The target was a Zn-ribbon protein from Pseudidiomarina, or possibly one domain of it. Its site was a largely hydrophobic helical surface, lined with aliphatic and aromatic side chains and a few polar ones. All structures and binding outcomes described here were computed, not measured.

Target sequence: MAIIQCPSCNKRVSSRAEVCPYCDFQLAGRSPDELEQAQQRALQRRKEKLLGQSMLALLVAIGGFAYSFLEQPHPESWQAAVSYGAMALGLVWFIVNRVRILMVKRSR

The starting design, a helical minibinder of 92 residues: SFLDVVRYLLSLVEEAIDEFIKEVEPLSLEEQIKRLEMMKHRIEMHANMLIGAIALLPPTEADKEVIRMLKELRDRLSKKLQEKIEEVKAQQ

Structure prediction before any mutation:
């Protein structure tokens, strides 16, 4: 008996199940190639979600960069601290997501 | 689109620098030079930090375009500020 991930809802289900108990996706009657293709599409969707989040993180970082210059000439204000914080958090978030994308590419 | 939002944000930086250049004009020539040099360093440092962070891991095609935009902005604004510094020094 093996545990597989449902290609529709990504929950763990028995390979012997004919239908996913969580989303009613039909698992039975599919060839090994069809199940592998479904899993590849699910991995691709997860990769695309992570890329979208990294793009948002990059926008936050660039927004913080731009905002730090908009409050000129007031160099050491509370607003400057917020802008540098946003830039740093956006960059950390971006890097974390890009590492996570690399981990997905290294499929088990 | 994503790249259009990035272009807009970078255009705000350029507008802020143009306003900065106008704001330093009533100051003494020595103070103008000091502030212009400080701003030039600040732009170069912040842009280089973003470029380095984006390039830290293998970049996507969108990442490469953002890097190109940041490099162009950095170079354009650094040149603009340097030309103003030299112009002010010639007035001394």
């Amino acid at each position: 008996m093996a545990i597989i991930q449902c290609p529709s809802c990504n929950k763990r289900v028995s390979s012997r199940a004919e239908v996913c108990p969580y989303c009613d996706f039909q698992l039975a009657g599919r060839s090994p190639d069809e199940l592998e293709q479904a899993q590849q599409r699910a991995l691709q969707r997860r990769k695309e979600k992570l890329l979208g989040q990294s793009m948002l993180a990059l926008l936050v970082a660039i927004g913080g960069f731009a905002y730090s210059f908009l409050e000129q000439p007031h160099p050491e204000s509370w607003q400057a601290a917020v802008s540098y914080g946003a830039m740093a958090l956006g960059l950390v978030w971006f890097i974390v997501n890009r590492v996570r994308i690399l981990m997905v590419k290294r499929s088990r | 689109s994503f790249l259009d939002v990035v272009r807009y944000l970078l255009s705000l930086v350029e507008e802020a620098i143009d306003e900065f250049i106008k704001e330093v004009e009533p100051l003494s020539l020595e103070e103008q030079i000091k502030r212009l040099e400080m701003m030039k360093h600040r732009i170069e440092m912040h842009a280089n930090m973003l470029i380095g962070a984006i390039a830290l891991l293998p970049p996507t095609e969108a990442d490469k375009e953002v890097i190109r935009m940041l490099k162009e902005l950095r170079d354009r604004l650094s040149k603009k500020l340097q030309e103003k510094i030299e112009e002010v020094k010639a007035q001394q």

The binder's first helix lay along the target from Met55 to Leu70. Its second helix reached the target's Phe65, Phe69, Met87 and Leu91, and the following loop and start of the third helix met Arg98. Every edit was made to the binder, on the running best at the time.

V13I was predicted to bind on par with the starting design. In the first helix, isoleucine met the same target residues as valine: Phe65, Ala66 and Phe69. The extra carbon found no new partner, and the binder's Leu10 and Leu73 lost touch with Phe65. Valine stayed.

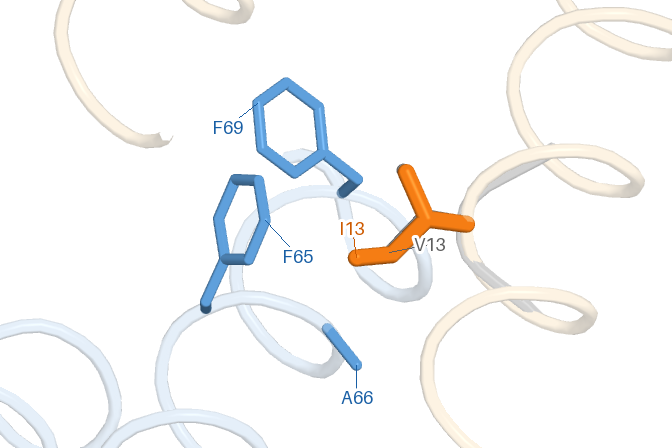
V13I beside the target's Phe65, Ala66 and Phe69, with the old side chain in gray, the new one in orange and target residues in blue. Dashes in these pictures mark polar contacts in a single prediction; some don't hold up in repeat predictions, and the text doesn't count them.

Predicted affinity after L70I was essentially unchanged. This third-helix leucine had only grazed the target's Phe65, and isoleucine made no lasting contact. The binder's His46 and Met49 also parted from the target's Met87, at no evident cost. The edit was dropped.

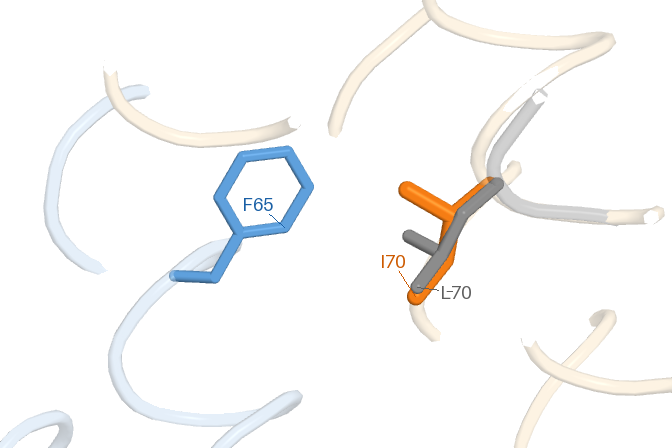
L70I near the target's Phe65.

Following D63W, the modelled complex was less stable. Asp63, early in the binder's third helix, had formed a salt bridge with the target's Arg98. Tryptophan cannot supply that negative charge, which plausibly explained the loss, although the variant could not be placed reliably on the target.

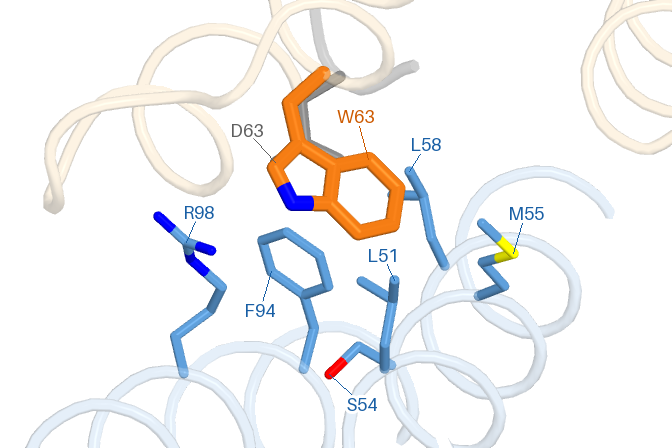
D63W with the target's Met55, Leu58, Phe94 and Arg98.

L10D+L50W was predicted to bind far more loosely than the running best. Both leucines had rested against the target's Phe65, and Leu50 also reached its Met87 and Leu91. The new arrangement was uncertain. A charge on this oily surface and a bulky ring within it were both possible causes.

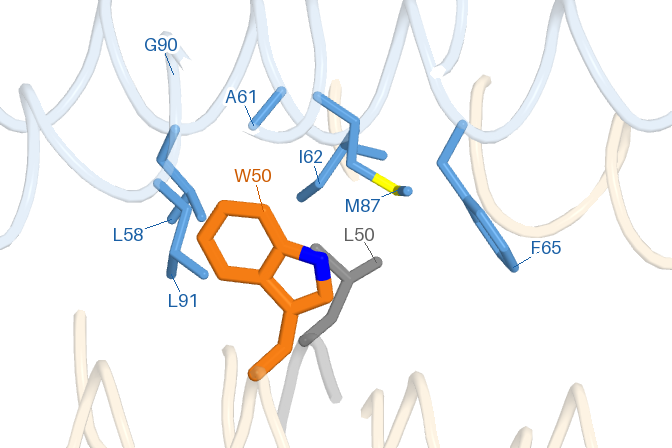
L50W among the target's Ile62, Phe65, Met87 and Leu91.

L56F left computed affinity about the same. The second-helix leucine had only brushed the target's Ile95, and phenylalanine found no consistent partner. The position seemed too peripheral for a larger hydrophobe to help, and leucine was retained.

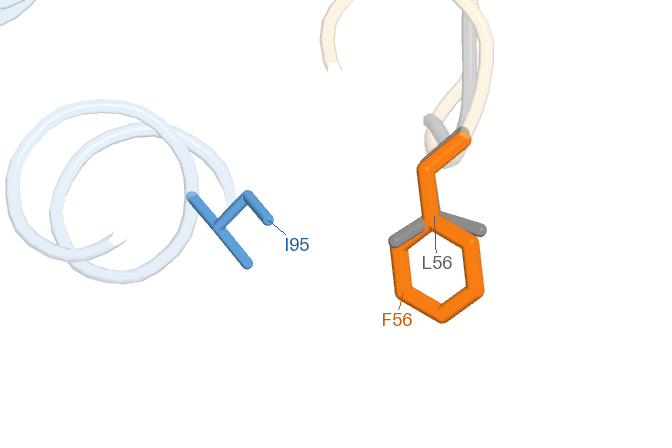
L56F near the target's Ile95.

With D63T, the predicted complex was much less stable, and its geometry was unresolved. Threonine is small and polar but cannot replace a salt bridge to the target's Arg98. Since both a large and a small neutral residue had now done poorly, charge seemed to matter more than size.

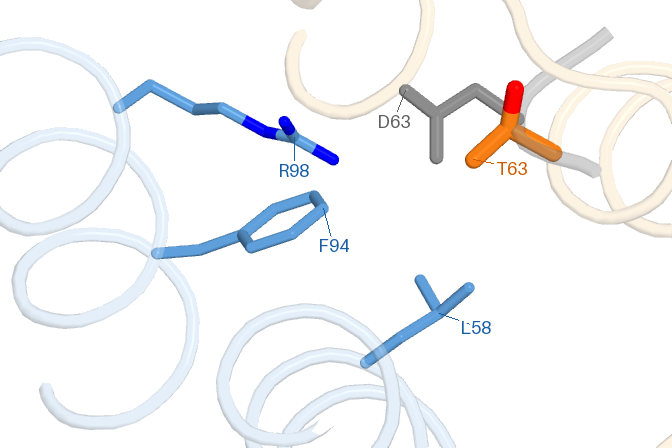
D63T with the target's Leu58, Phe94 and Arg98.

V5I+L12I+R42W was expected to bind more loosely than the running best. The binder's Val5 and Leu12 had touched the target's Leu59 and Leu70, respectively. Arg42, in the second helix, had hydrogen-bonded to the backbone of the target's Ser68 and leaned on Phe69. Replacing arginine was the most drastic change, but no dependable binding geometry emerged and the edits could not be separated.

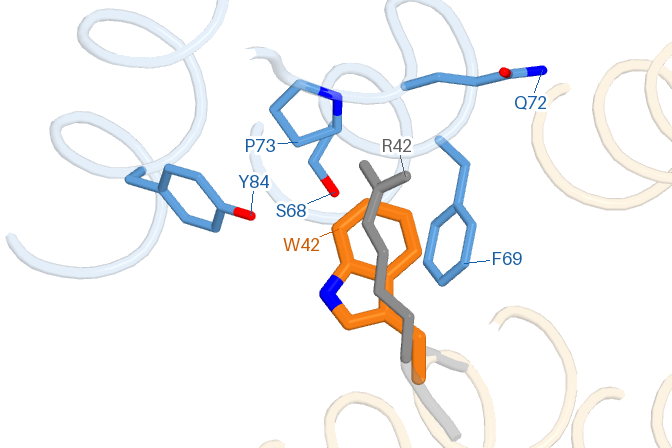
R42W near the target's Ser68, Phe69 and Tyr84.

Predicted affinity after V5L+E23V+D63S fell sharply, with no trustworthy placement of the binder. Val5 had met the target's Leu59, while Glu23 had only skimmed its Gln72. Serine removed the charge that paired with the target's Arg98, in keeping with the earlier losses at position 63, though the other edits may have contributed.

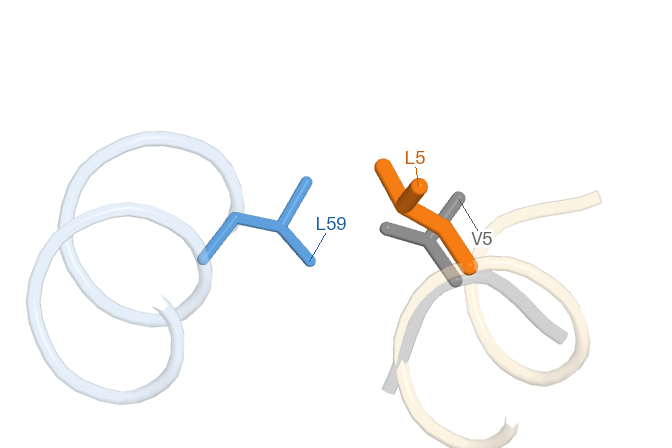
V5L beside the target's Leu59.

Following V5I+L9M+A53V, the modelled complex was about equally stable. Ile5 kept the contact with the target's Leu59, and Met9 kept those with Ile62 and Gly63. Val53 added the target's Ile95 to Leu91, while the binder's Leu57 lost Val99. These modest hydrophobic swaps brought no net gain and were not kept.

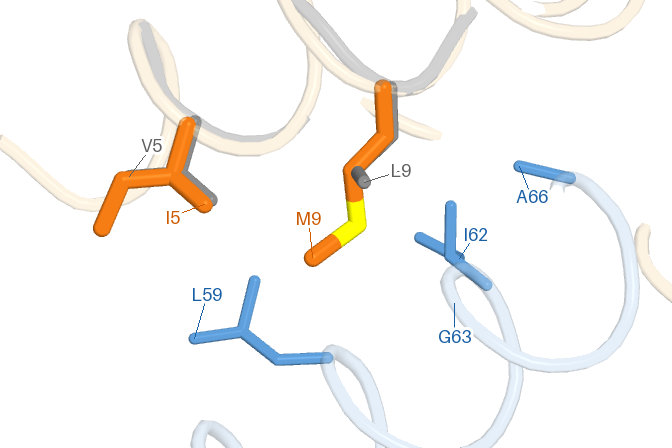
L9M and V5I with the target's Leu59, Ile62, Gly63 and Ala66.

L50W alone was predicted to bind more loosely than the running best. Leucine had fitted among the target's Phe65, Met87 and Leu91, and tryptophan was probably too large there, though its placement was uncertain. The loss was smaller than with L10D+L50W, suggesting that aspartate at position 10 had done further harm.

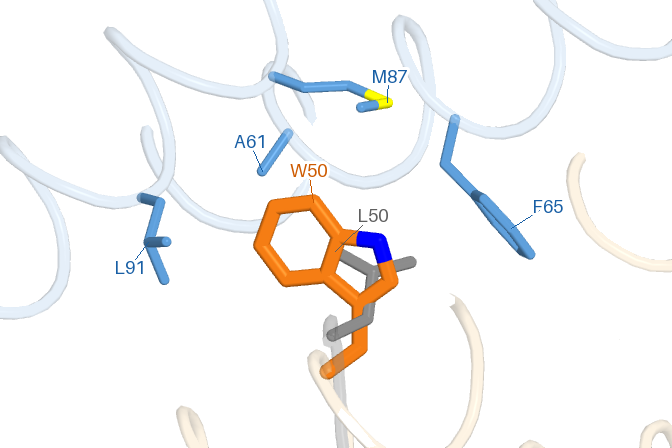
L50W with the target's Ala61, Phe65, Met87 and Leu91.

Computed affinity after L9F+F20H+L57F improved, and this design became the running best. In the binder's loop, Leu57 had reached the target's Arg98 and Val99; phenylalanine kept both and added Phe94, Ile95 and Leu102. Phe20 had lacked a regular partner, whereas histidine hydrogen-bonded to the target's Gln72 and the backbone of Phe69. Phe9 covered the target's Ile62 and Gly63 as leucine had.

Elsewhere, the binder's Ile17 and Ile54 gained contacts with the target's Phe69 and Phe94, while its Met39 and Ala53 lost theirs with Phe69 and Leu91. Broader hydrophobic burial and new polar pairing both plausibly helped, but no single edit could be credited.

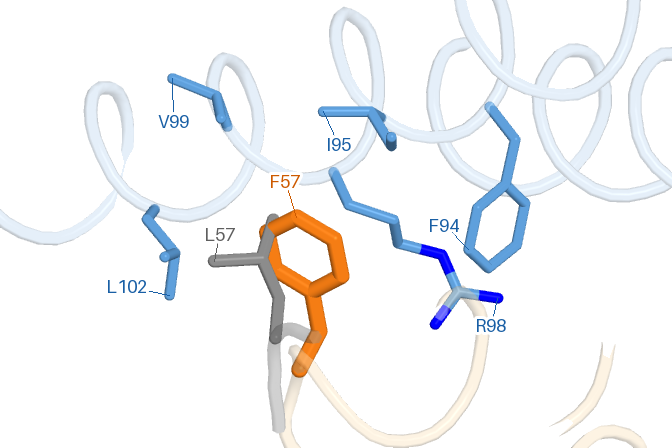
L57F among the target's Phe94, Ile95, Arg98, Val99 and Leu102.

With I17A+I43V, the predicted complex was about as stable as before. Both binder isoleucines had touched the target's Phe69. Val43 still did, but Ala17 no longer reached it. Some trimming around this ring appeared tolerable, perhaps because other residues also covered it. Both isoleucines stayed.

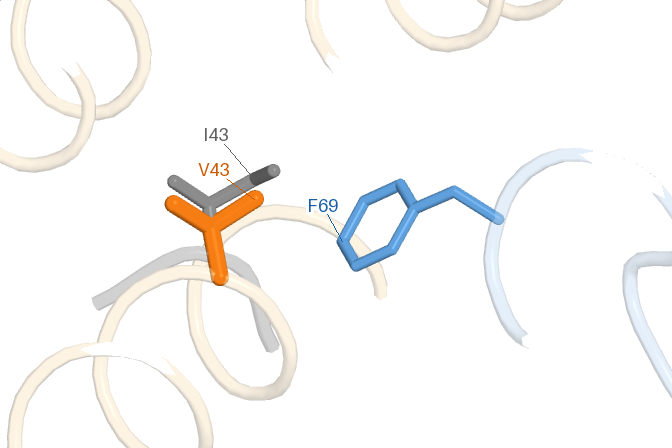
I43V beside the target's Phe69.

V5P was predicted to bind more tightly and became the running best. Proline touched the target's Leu59 just as valine had, so the contacts did not explain the gain. Proline is often accommodated near the start of a helix, and it may have subtly altered the local backbone.

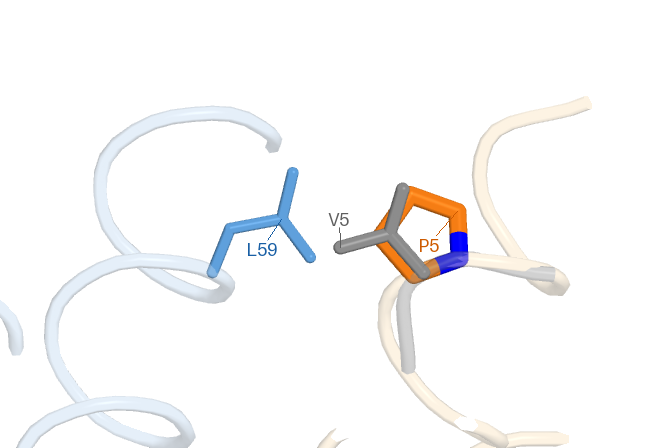
V5P beside the target's Leu59.

Expected affinity after P5E+V13F+M49Y was greatly reduced. Glu5 put a charge against the target's Leu59, and Tyr49 only grazed Met87, which methionine had contacted more fully. Phe13 retained the target's Phe65, Ala66 and Phe69, but the binder's Phe9 shifted from Ile62 and Gly63 to Leu59, and its Leu10 lost Phe65. His20 gained a hydrogen bond to the target's Gln72. Crowding at position 13 might have displaced the first helix, though any of the edits could have contributed.

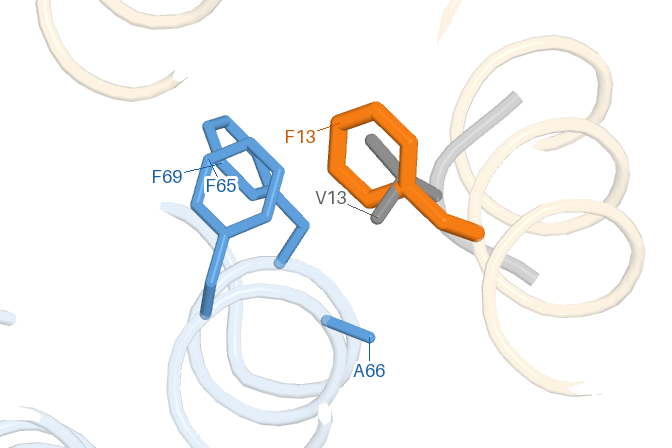
V13F with the target's Phe65, Ala66 and Phe69.

Following A53G+D63F, the modelled complex was less stable. Phe63 traded the salt bridge for contacts with the target's Leu51, Ser54, Met55, Leu58, Phe94 and Arg98. Gly53, like alanine, made only glancing contacts. The binder's Leu56 gained the target's Ile95 and its Pro58 backbone bonded to Arg98, but Phe57 lost Phe94. Wider contact apparently did not offset the missing charge, and glycine may also have weakened the second helix.

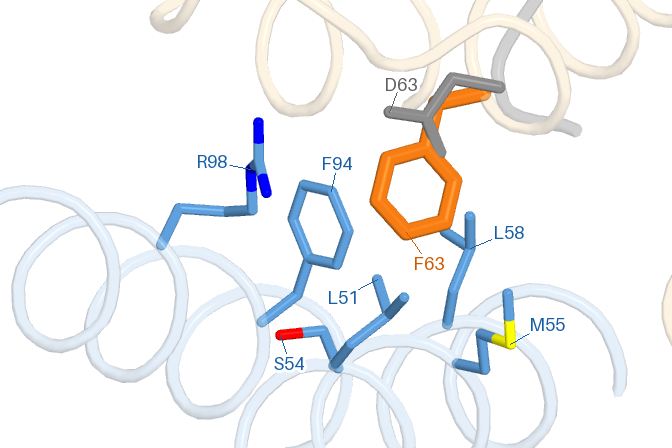
D63F among the target's Leu51, Met55, Leu58, Phe94 and Arg98.

F57P was predicted to bind far more loosely than the running best. Proline kept the target's Phe94 and Arg98 but could not reach Ile95, Val99 or Leu102, and the binder's Ala53 regaining Leu91 did not compensate. This single edit suggested that the loop needed a large hydrophobic side chain, although proline's backbone constraint may also have mattered.

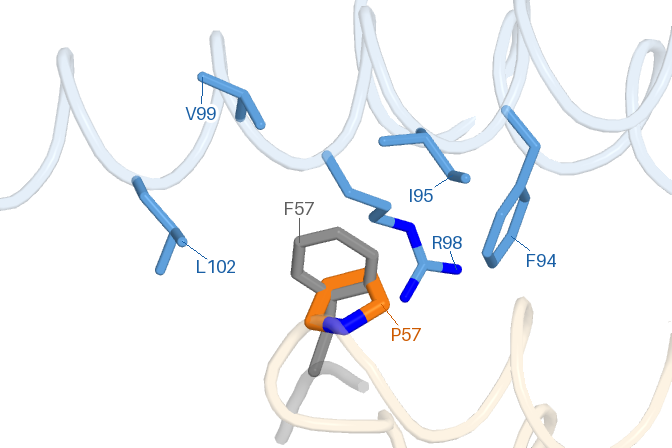
F57P with the target's Phe94, Ile95, Arg98, Val99 and Leu102.

Computed affinity after F9W+I43D+D63Q dropped steeply. Trp9 added the target's Leu59 to Ile62 and Gly63, while Asp43 put a charge against Phe69. Gln63 touched the target's Met55 and Phe94 but made no salt bridge. The binder's Arg42 lost the target's Ser68 and Phe69, and its His46 lost Met87, despite new contacts from Pro58 to Arg98 and Ala62 to Met55. Misplacing one charge and removing another offered a likely, though unseparated, explanation.

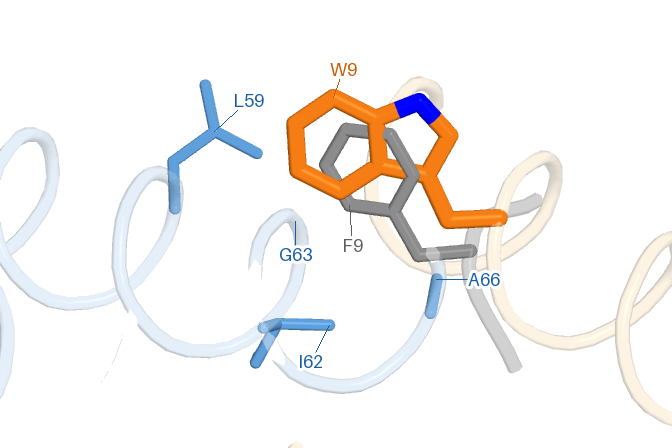
F9W with the target's Leu59, Ile62, Gly63 and Ala66.

With H46Q+L50I, the predicted complex was more stable, and this design became the running best. In the second helix, Gln46 kept histidine's contacts with the target's Phe65 and Met87, added Phe69 and hydrogen-bonded to Ser68. Ile50 also kept Phe65 and Met87, exchanging Ala61 and Leu91 for Ile62, and the binder's Ala53 gained the target's Ile95. A flexible amide seemed to suit a serine set among hydrophobes, but the two edits shared the credit.

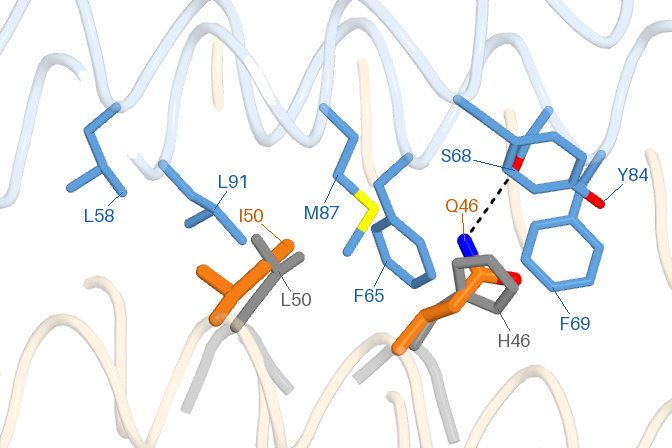
L50I and H46Q with the target's Phe65, Ser68, Phe69, Met87 and Leu91.

Q46H+F57P+T60D was expected to bind far more loosely than the running best. His46 gave up the target's Ser68 and Phe69 while picking up Tyr84, and Pro57 retained only Arg98. In the loop, Asp60 formed a salt bridge with the target's Arg98, which threonine had merely brushed. The binder's Ile50 and Ala53 gained Leu91, but its Phe9, Arg42 and Ala53 lost the target's Ala66, Tyr84 and Ile95, respectively. The new salt bridge did not rescue a design carrying F57P, already costly alone.

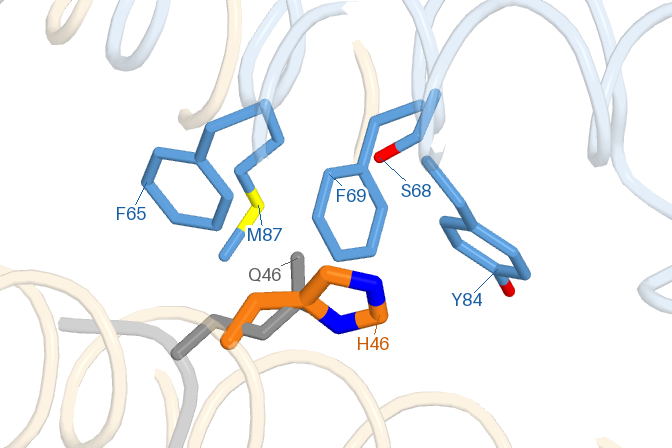
Q46H with the target's Phe65, Ser68, Phe69, Tyr84 and Met87.

The best design overall carried V5P+L9F+F20H+H46Q+L50I+L57F. It was predicted to bind far better than the starting design, with a confidently modelled interface.

Final sequence: SFLDPVRYFLSLVEEAIDEHIKEVEPLSLEEQIKRLEMMKHRIEMQANMIIGAIALFPPTEADKEVIRMLKELRDRLSKKLQEKIEEVKAQQ

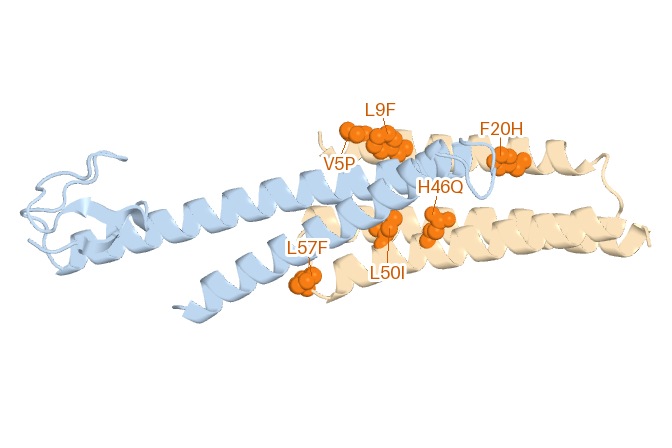
The final complex, with the target in pale blue, the binder in pale orange and side chains that differ from the start as orange spheres.

The predictions favored a broad hydrophobic face with a few well-placed polar groups. On the binder's first helix, Phe2, Val6, Phe9, Leu10, Leu12, Val13 and Ala16 covered the target from Met55 to Leu70. Proline was favored at position 5, for reasons the contacts left open. The binder also needed a medium aliphatic residue at 50 against the target's Phe65 and Met87, and a large hydrophobe such as phenylalanine at 57 against the patch from Phe94 to Leu102.

Among polar groups, the clearest predicted preference was for the binder's Asp63 opposite the target's Arg98, since every design that replaced it fared worse. The favored design also offered hydrogen bonds from His20 to the target's Phe69 backbone, from Arg42 to its Ser68 backbone and Tyr84, and from Gln46 to Ser68, though none was tested alone. The predictions argued against neutral residues at binder position 63, tryptophan at 50 and proline at 57. More tentatively, because those edits came in combinations, they disfavored acidic residues at 5, 10 and 43 and a bulky ring at 13.